# A minibinder for a bacterial ROK family protein

Target sequence: VRNDVNAALLGVLKLYQYPAERIFCMTLGTGIGGAYKNDQGHIDNGELHKANEVGYLLYRPSDNTTFEERAATSALKKRMIDGGFTRSTHVPVLFEAAEEGDDIAKHILDEWAEDVAEGIAQIQIIYDPGLILIGGGISAQGDKLIKYIEPKVANYLPADYKYAPIRTTKSKNDAALYGCLQ

Starting binder: MSKKERRRKRRRERRRLRILIELAEIMEEAMEIVKELKENGKFNTDAYQMAMDIFFEARDVAEETLDSDNLDEMEEKIRKLREDVEKVKEMIA

The two are predicted to dock like this:
Amino acid sequence: VRNDVNAALLGVLKLYQYPAERIFCMTLGTGIGGAYKNDQGHIDNGELHKANEVGYLLYRPSDNTTFEERAATSALKKRMIDGGFTRSTHVPVLFEAAEEGDDIAKHILDEWAEDVAEGIAQIQIIYDPGLILIGGGISAQGDKLIKYIEPKVANYLPADYKYAPIRTTKSKNDAALYGCLQ
Amino acid sequence: MSKKERRRKRRRERRRLRILIELAEIMEEAMEIVKELKENGKFNTDAYQMAMDIFFEARDVAEETLDSDNLDEMEEKIRKLREDVEKVKEMIA
Repeated sequence: VRNDVNAALLGVLKLYQYPAERIFCMTLGTGIGGAYKNDQGHIDNGELHKANEVGYLLYRPSDNTTFEERAATSALKKRMIDGGFTRSTHVPVLFEAAEEGDDIAKHILDEWAEDVAEGIAQIQIIYDPGLILIGGGISAQGDKLIKYIEPKVANYLPADYKYAPIRTTKSKNDAALYGCLQ
Repeated sequence: MSKKERRRKRRRERRRLRILIELAEIMEEAMEIVKELKENGKFNTDAYQMAMDIFFEARDVAEETLDSDNLDEMEEKIRKLREDVEKVKEMIA
């Protein structure tokens, strides 16, 4: 009852609004999911409800991988093993080590973030969003995550090409947006 | 629950509501700044990014306020957010 009253008040306080008209939501997990909210407030799913499968972008014939196979959280975990990060198999520990100055952790995150940024550049070109949200369990890292990804996006766009702010979300309200594509 | 406990709980909930209203106002101000900057060709400038950060921080504090027992901490976060709003307004003045 108390939580129901508070939820109603937050609805009135417009906590579900976003500071952009067009929003692309990307989840990083076992794979990469996408959702696009248009300027009329609708989630655009495409003719066969298969739109926004951005994880299939950037197919690379040389090793037969896709964007998600290089940039999902599962891909980051594989890079931790292959890159010799032996402290832990848990992604939060990788970010912690990088914050402490561990060069192995920083290198792993930098290389992985290049692949994430390349996919985000494609999203920017295709959708022209005013905001890109990153979800999934890794989004709990917040600014520690964004600082590796956001500066690299420009490397994959034409010179002086403006791109959307990239932010993480932990809000329960944003989970419903991501859930529309599951 | 005693009458004294009920009165204390009502005061606490009125305080929580005031905090949520202030945060909603901060969020609206930040959204208005973002919109104005976009319309004036200032997309993704430092001021634009700062206004975005203010919006999302205010929203995070509002969600925390729903269940927090530490309303003093929430009010301190509001003070810092108000300082940031004023800083952004100075950047674009």

All structures and binding effects described here are model predictions, not experimental findings.

## The binder's second helix and its neighbours

Given glutamine in place of Met52, tyrosine in place of Phe55, glycine in place of Glu63 and phenylalanine in place of Leu66, the binder was predicted to bind worse. Met52 had rested on target Pro19 and Pro165, Phe55 on Tyr18 and Pro19, and Leu66 on Asn6 and Leu10, while Glu63 hydrogen-bonded to target Ser171. The variant had no reliable docking geometry, and no single replacement could be blamed.

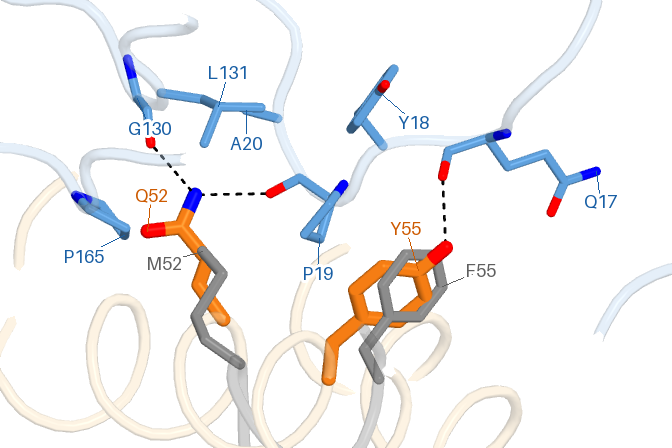
Glutamine for Met52 and tyrosine for Phe55 near target Pro19 and Pro165, with old side chains gray, new ones orange and target residues blue. These views use one predicted model apiece and draw its polar contacts as dashes; the text follows the consensus of the predictions, so the two can differ.

The next step tested isoleucine in place of Met31, glutamine in place of both Met52 and Glu63, and isoleucine in place of Leu66, and gave a looser predicted binder. Its position was again uncertain. Both methionines had touched target Pro19, and a polar amide at 52 may have suited that nonpolar ring poorly.

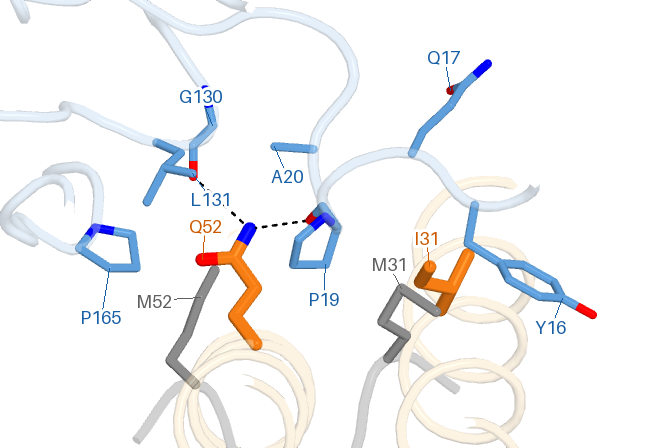
Glutamine for Met52 and isoleucine for Met31 near target Gln17, Pro19 and Pro165.

Introduced together, alanine in place of Asp53, tyrosine in place of Phe56, leucine in place of Arg59 and glutamine in place of Glu63 were a setback for modelled binding. No dependable complex emerged. Asp53 and Arg59 had formed salt bridges with target Arg167 and Asp174, which neutral side chains cannot do. Phe56 had lain against target Pro19, Leu131, Leu133 and Arg167, a largely greasy site where a hydroxyl might be costly.

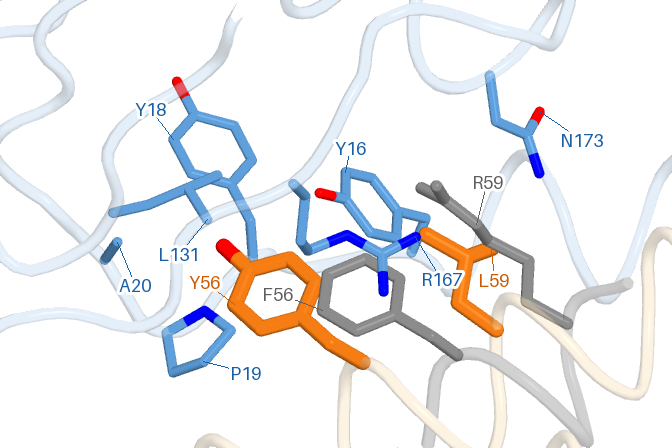
Tyrosine for Phe56 and leucine for Arg59 near target Pro19, Leu131 and Arg167.

With tyrosine in place of Gln49, the computed association deteriorated. Gln49 had made a backbone hydrogen bond with target Arg167. The variant could not be placed with confidence, leaving the cause unclear.

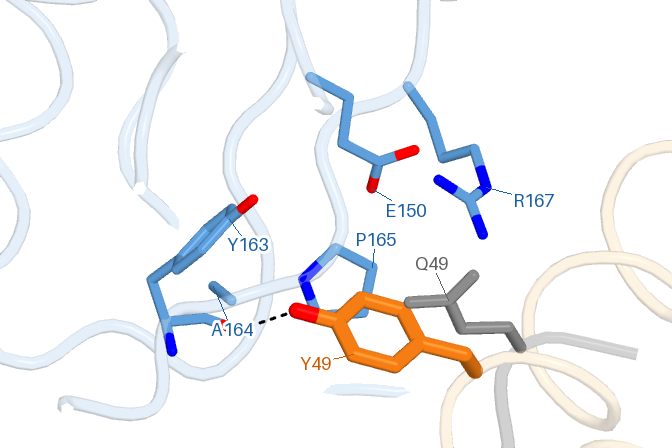
Tyrosine for Gln49 near target Pro165 and Arg167.

The variant with tyrosine in place of Phe55 and tryptophan in place of Ala62 was a weaker predicted binder, with no settled orientation. Ala62 had sat against target Leu15, where an indole may have lacked room, though the hydroxyl at 55 could also have mattered.

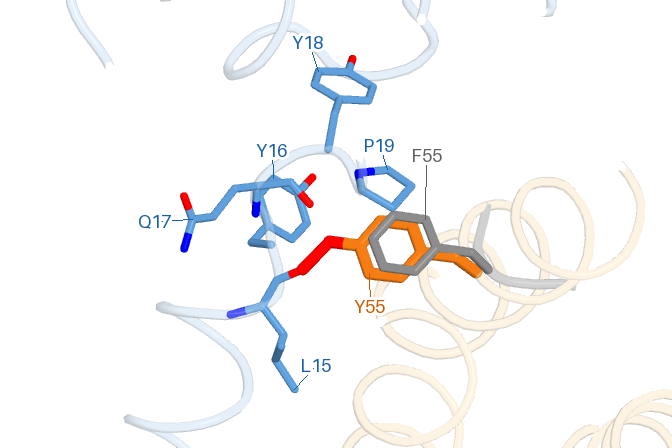
Tyrosine for Phe55 near target Tyr18 and Pro19.

Given tryptophan in place of Val34 and lysine in place of Phe55, the binder was expected to bind worse. Both original residues had packed against target Pro19. Crowding the proline while trading an aromatic neighbour for a charge may explain why no convincing complex formed.

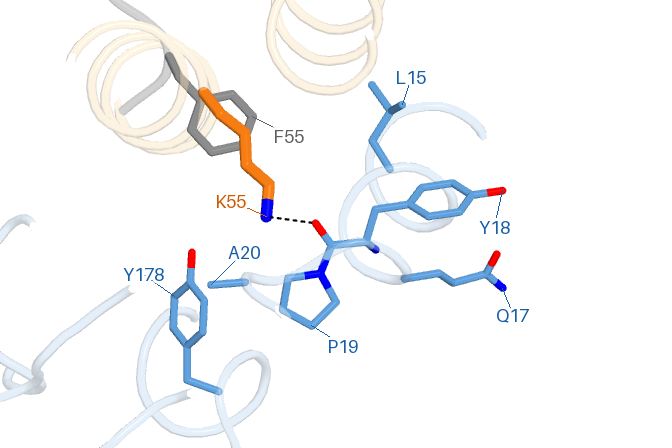
Lysine for Phe55 near target Tyr18 and Pro19.

## The edges of the interface

The next step combined arginine in place of both Lys3 and Met31, valine in place of Leu66 and leucine in place of Val88, and the predicted binding was about as tight as before. The binder shifted. Arg31 kept the methionine's packing on target Gln17 and Pro19 and added a hydrogen bond to the Gln17 backbone, but Val66 lost the leucine's contacts. Positions 3 and 88 had no lasting contact. The starting binder remained the parent sequence.

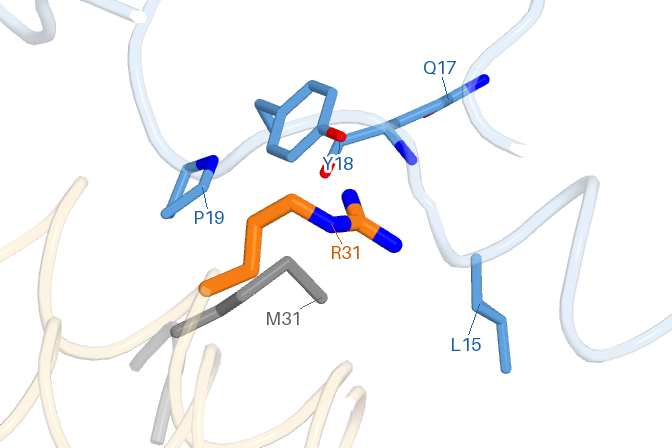
Arginine for Met31 near target Gln17 and Pro19.

Introduced as a pair, valine in place of Leu20 and tyrosine in place of Thr45 improved predicted binding. Leu20 had only grazed target Leu13, whereas Val20 packed on Leu9. Thr45 had lacked a steady partner, but the larger tyrosine reached target Lys162 and Tyr163. The binder moved, apparently gaining purchase at both ends, and this became the parent sequence.

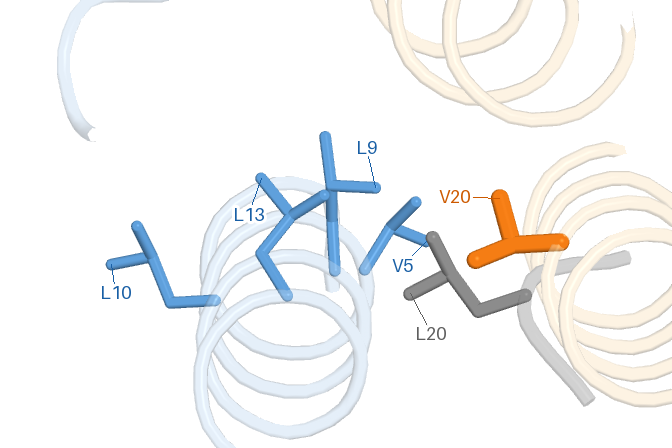
Valine for Leu20 near target Leu9 and Leu13.

## Around the target's Pro19 and Pro165

With tryptophan in place of Phe55, the modelled association strengthened. The phenylalanine had by then lain on target Tyr16 and Pro19, and the indole added Tyr18. Its broader face probably covered this ring-rich loop better, and it was kept.

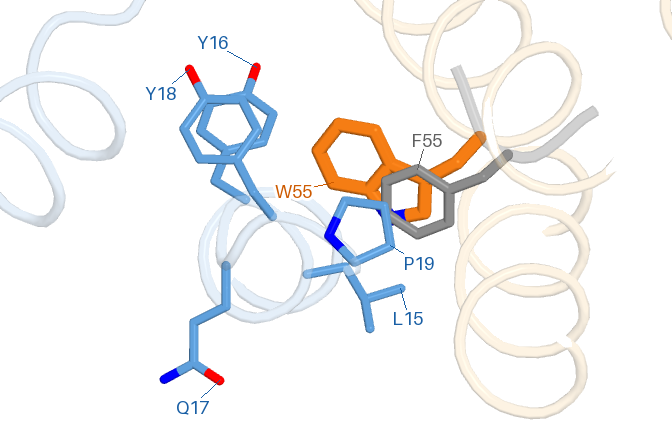
Tryptophan for Phe55 near target Tyr16, Tyr18 and Pro19.

The variant with glutamine in place of Glu28 and tyrosine in place of Gln49 was a stronger predicted binder. Gln28 packed on target Tyr16, where the glutamate had found no steady contact. Tyr49 retained the glutamine's packing on target Pro165 and hydrogen-bonded to Glu150 and Arg167. The same tyrosine had hurt the starting binder, so its value probably depended on the shifted orientation or the other replacements. Both were carried forward.

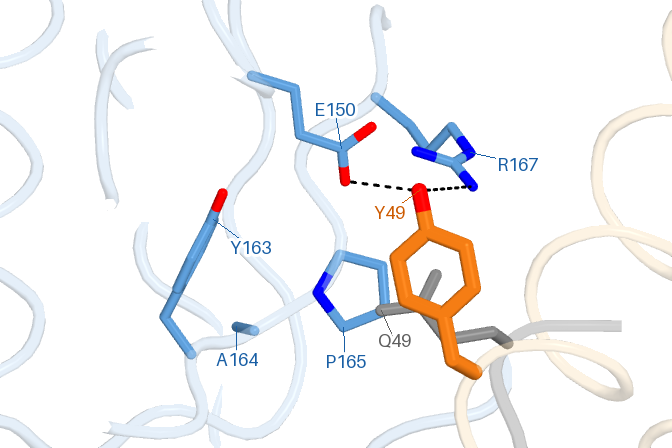
Tyrosine for Gln49 near target Glu150, Pro165 and Arg167.

Given lysine in place of Tyr45 and phenylalanine in place of Trp55, the binder was predicted to bind far worse and lost its defined position. Tyr45 had packed on target Lys162 and Tyr163 and hydrogen-bonded to the latter's backbone. A lysine there might have been repelled by Lys162, while the smaller ring at 55 offered target Tyr18 and Pro19 less surface.

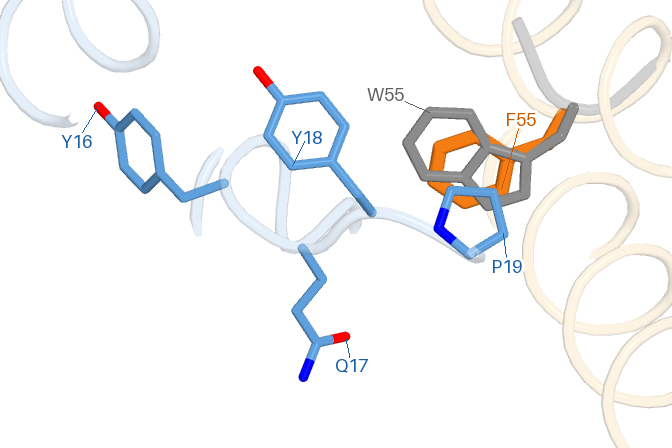
Phenylalanine for Trp55 near target Tyr18 and Pro19.

## The target's first helix and the Lys170 loop

The next step tested leucine in place of Glu13, threonine in place of Met31, valine in place of Leu66 and arginine in place of Lys89, and gave a tighter predicted binder. Thr31 still touched target Pro19 and Val66 still touched Asn6 and Leu9, but positions 13 and 66 lost contact with target Arg2. Arg89 had no steady partner. Elsewhere, binder Ala62 met target Leu13, binder Arg16 no longer sat near the like-charged Arg2, and Tyr49 took over Tyr45's hydrogen bond to the target's Tyr163 backbone. The gain had no obvious single source, and all four replacements entered the parent sequence.

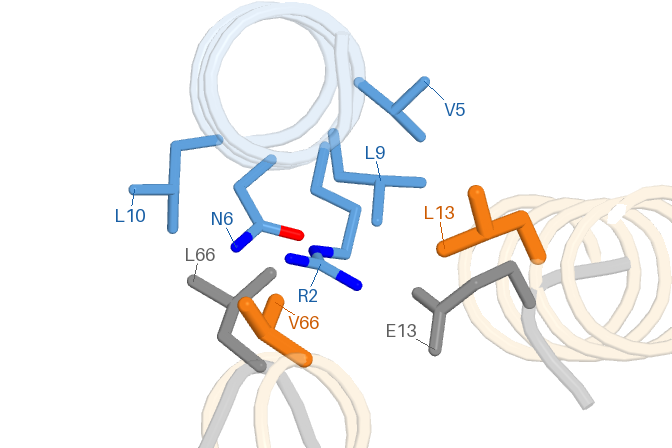
Valine for Leu66 and leucine for Glu13 near target Arg2, Asn6 and Leu9.

Introduced alone, glutamate in place of Asp67 was neutral for computed binding and was not kept. The aspartate had just brushed target Asn6, whereas the longer glutamate hydrogen-bonded to it and formed a salt bridge with Arg2. Possibly offsetting this, binder Arg16 again approached that arginine and binder Leu17 left target Leu9.

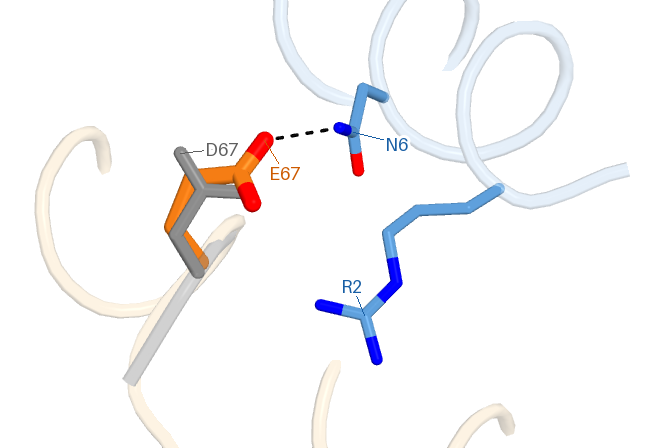
Glutamate for Asp67 near target Arg2 and Asn6.

With threonine in place of Met52, phenylalanine in place of Trp55, glutamine in place of Arg59 and glycine in place of Ala62, the predicted association weakened. Thr52 no longer reached target Ala20, and Gly62 scarcely met Leu13. Gln59 hydrogen-bonded to target Tyr16, giving up the arginine's hold on the Thr168 backbone and Lys170. Phe55 touched more of the target's loop than tryptophan had, so the loss may have arisen elsewhere, perhaps partly from glycine loosening the helix.

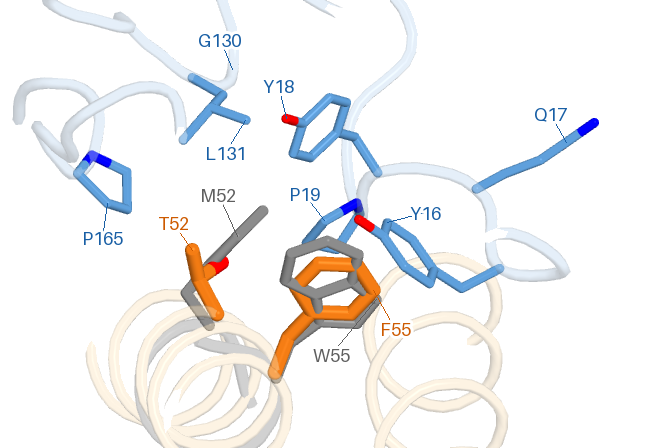
Phenylalanine for Trp55 and threonine for Met52 near target Tyr18, Pro19 and Pro165.

The variant with leucine in place of Tyr45 and asparagine in place of Glu63 was a far weaker predicted binder. Leu45 still packed on target Lys162, but Asn63 lost the salt bridge to Lys170 and only skimmed target Leu13 and Asn173. The missing charge was a plausible cause, although losing the aromatic ring may also have counted.

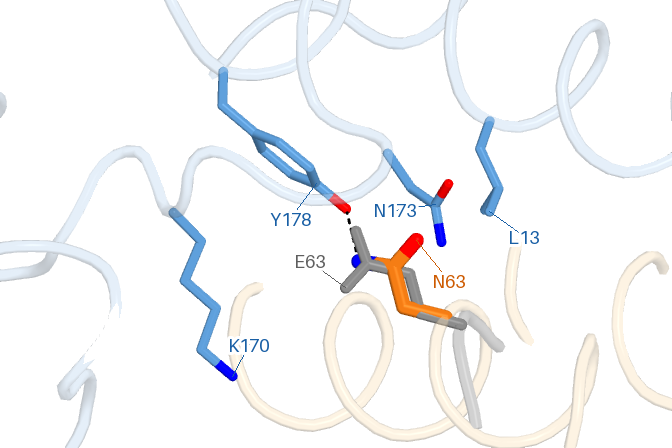
Asparagine for Glu63 near target Leu13, Lys170 and Asn173.

## What the target wants

The best design carried Leu13, Val20, Gln28, Thr31, Tyr45, Tyr49, Trp55, Val66 and Arg89. It had a confidently modelled interface and was predicted to bind far better than the starting binder.

Final binder: MSKKERRRKRRRLRRRLRIVIELAEIMQEATEIVKELKENGKFNYDAYYMAMDIWFEARDVAEETVDSDNLDEMEEKIRKLREDVEKVREMIA

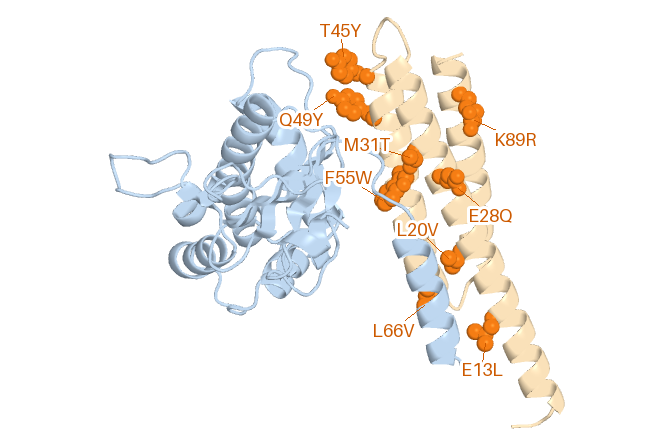
The final complex, with the target pale blue, the binder pale orange and side chains that differ from the start as orange spheres.

The predictions favor a largely nonpolar centre, with binder Trp55 on target Tyr18 and Pro19, Met52 spanning Pro19 and Pro165, and Phe56 against Leu131 and Leu133. Only the tryptophan's benefit was isolated. At one end they favor tyrosines at binder positions 45, 48 and 49 along the target's Lys162 to Pro165 loop, with Tyr49 helping only in the altered background. At the other, compact nonpolar residues at 20, 62 and 66 met the target's first helix, around Leu9 and Leu13.

They also favor acids at binder positions 53 and 63, facing target Arg167 and Lys170, and an arginine at 59 that reaches the Thr168 backbone. Combinations that neutralized these charges, made position 52 polar or removed Tyr45 all lowered predicted binding and are best avoided, while an extra salt bridge at the rim brought no net gain.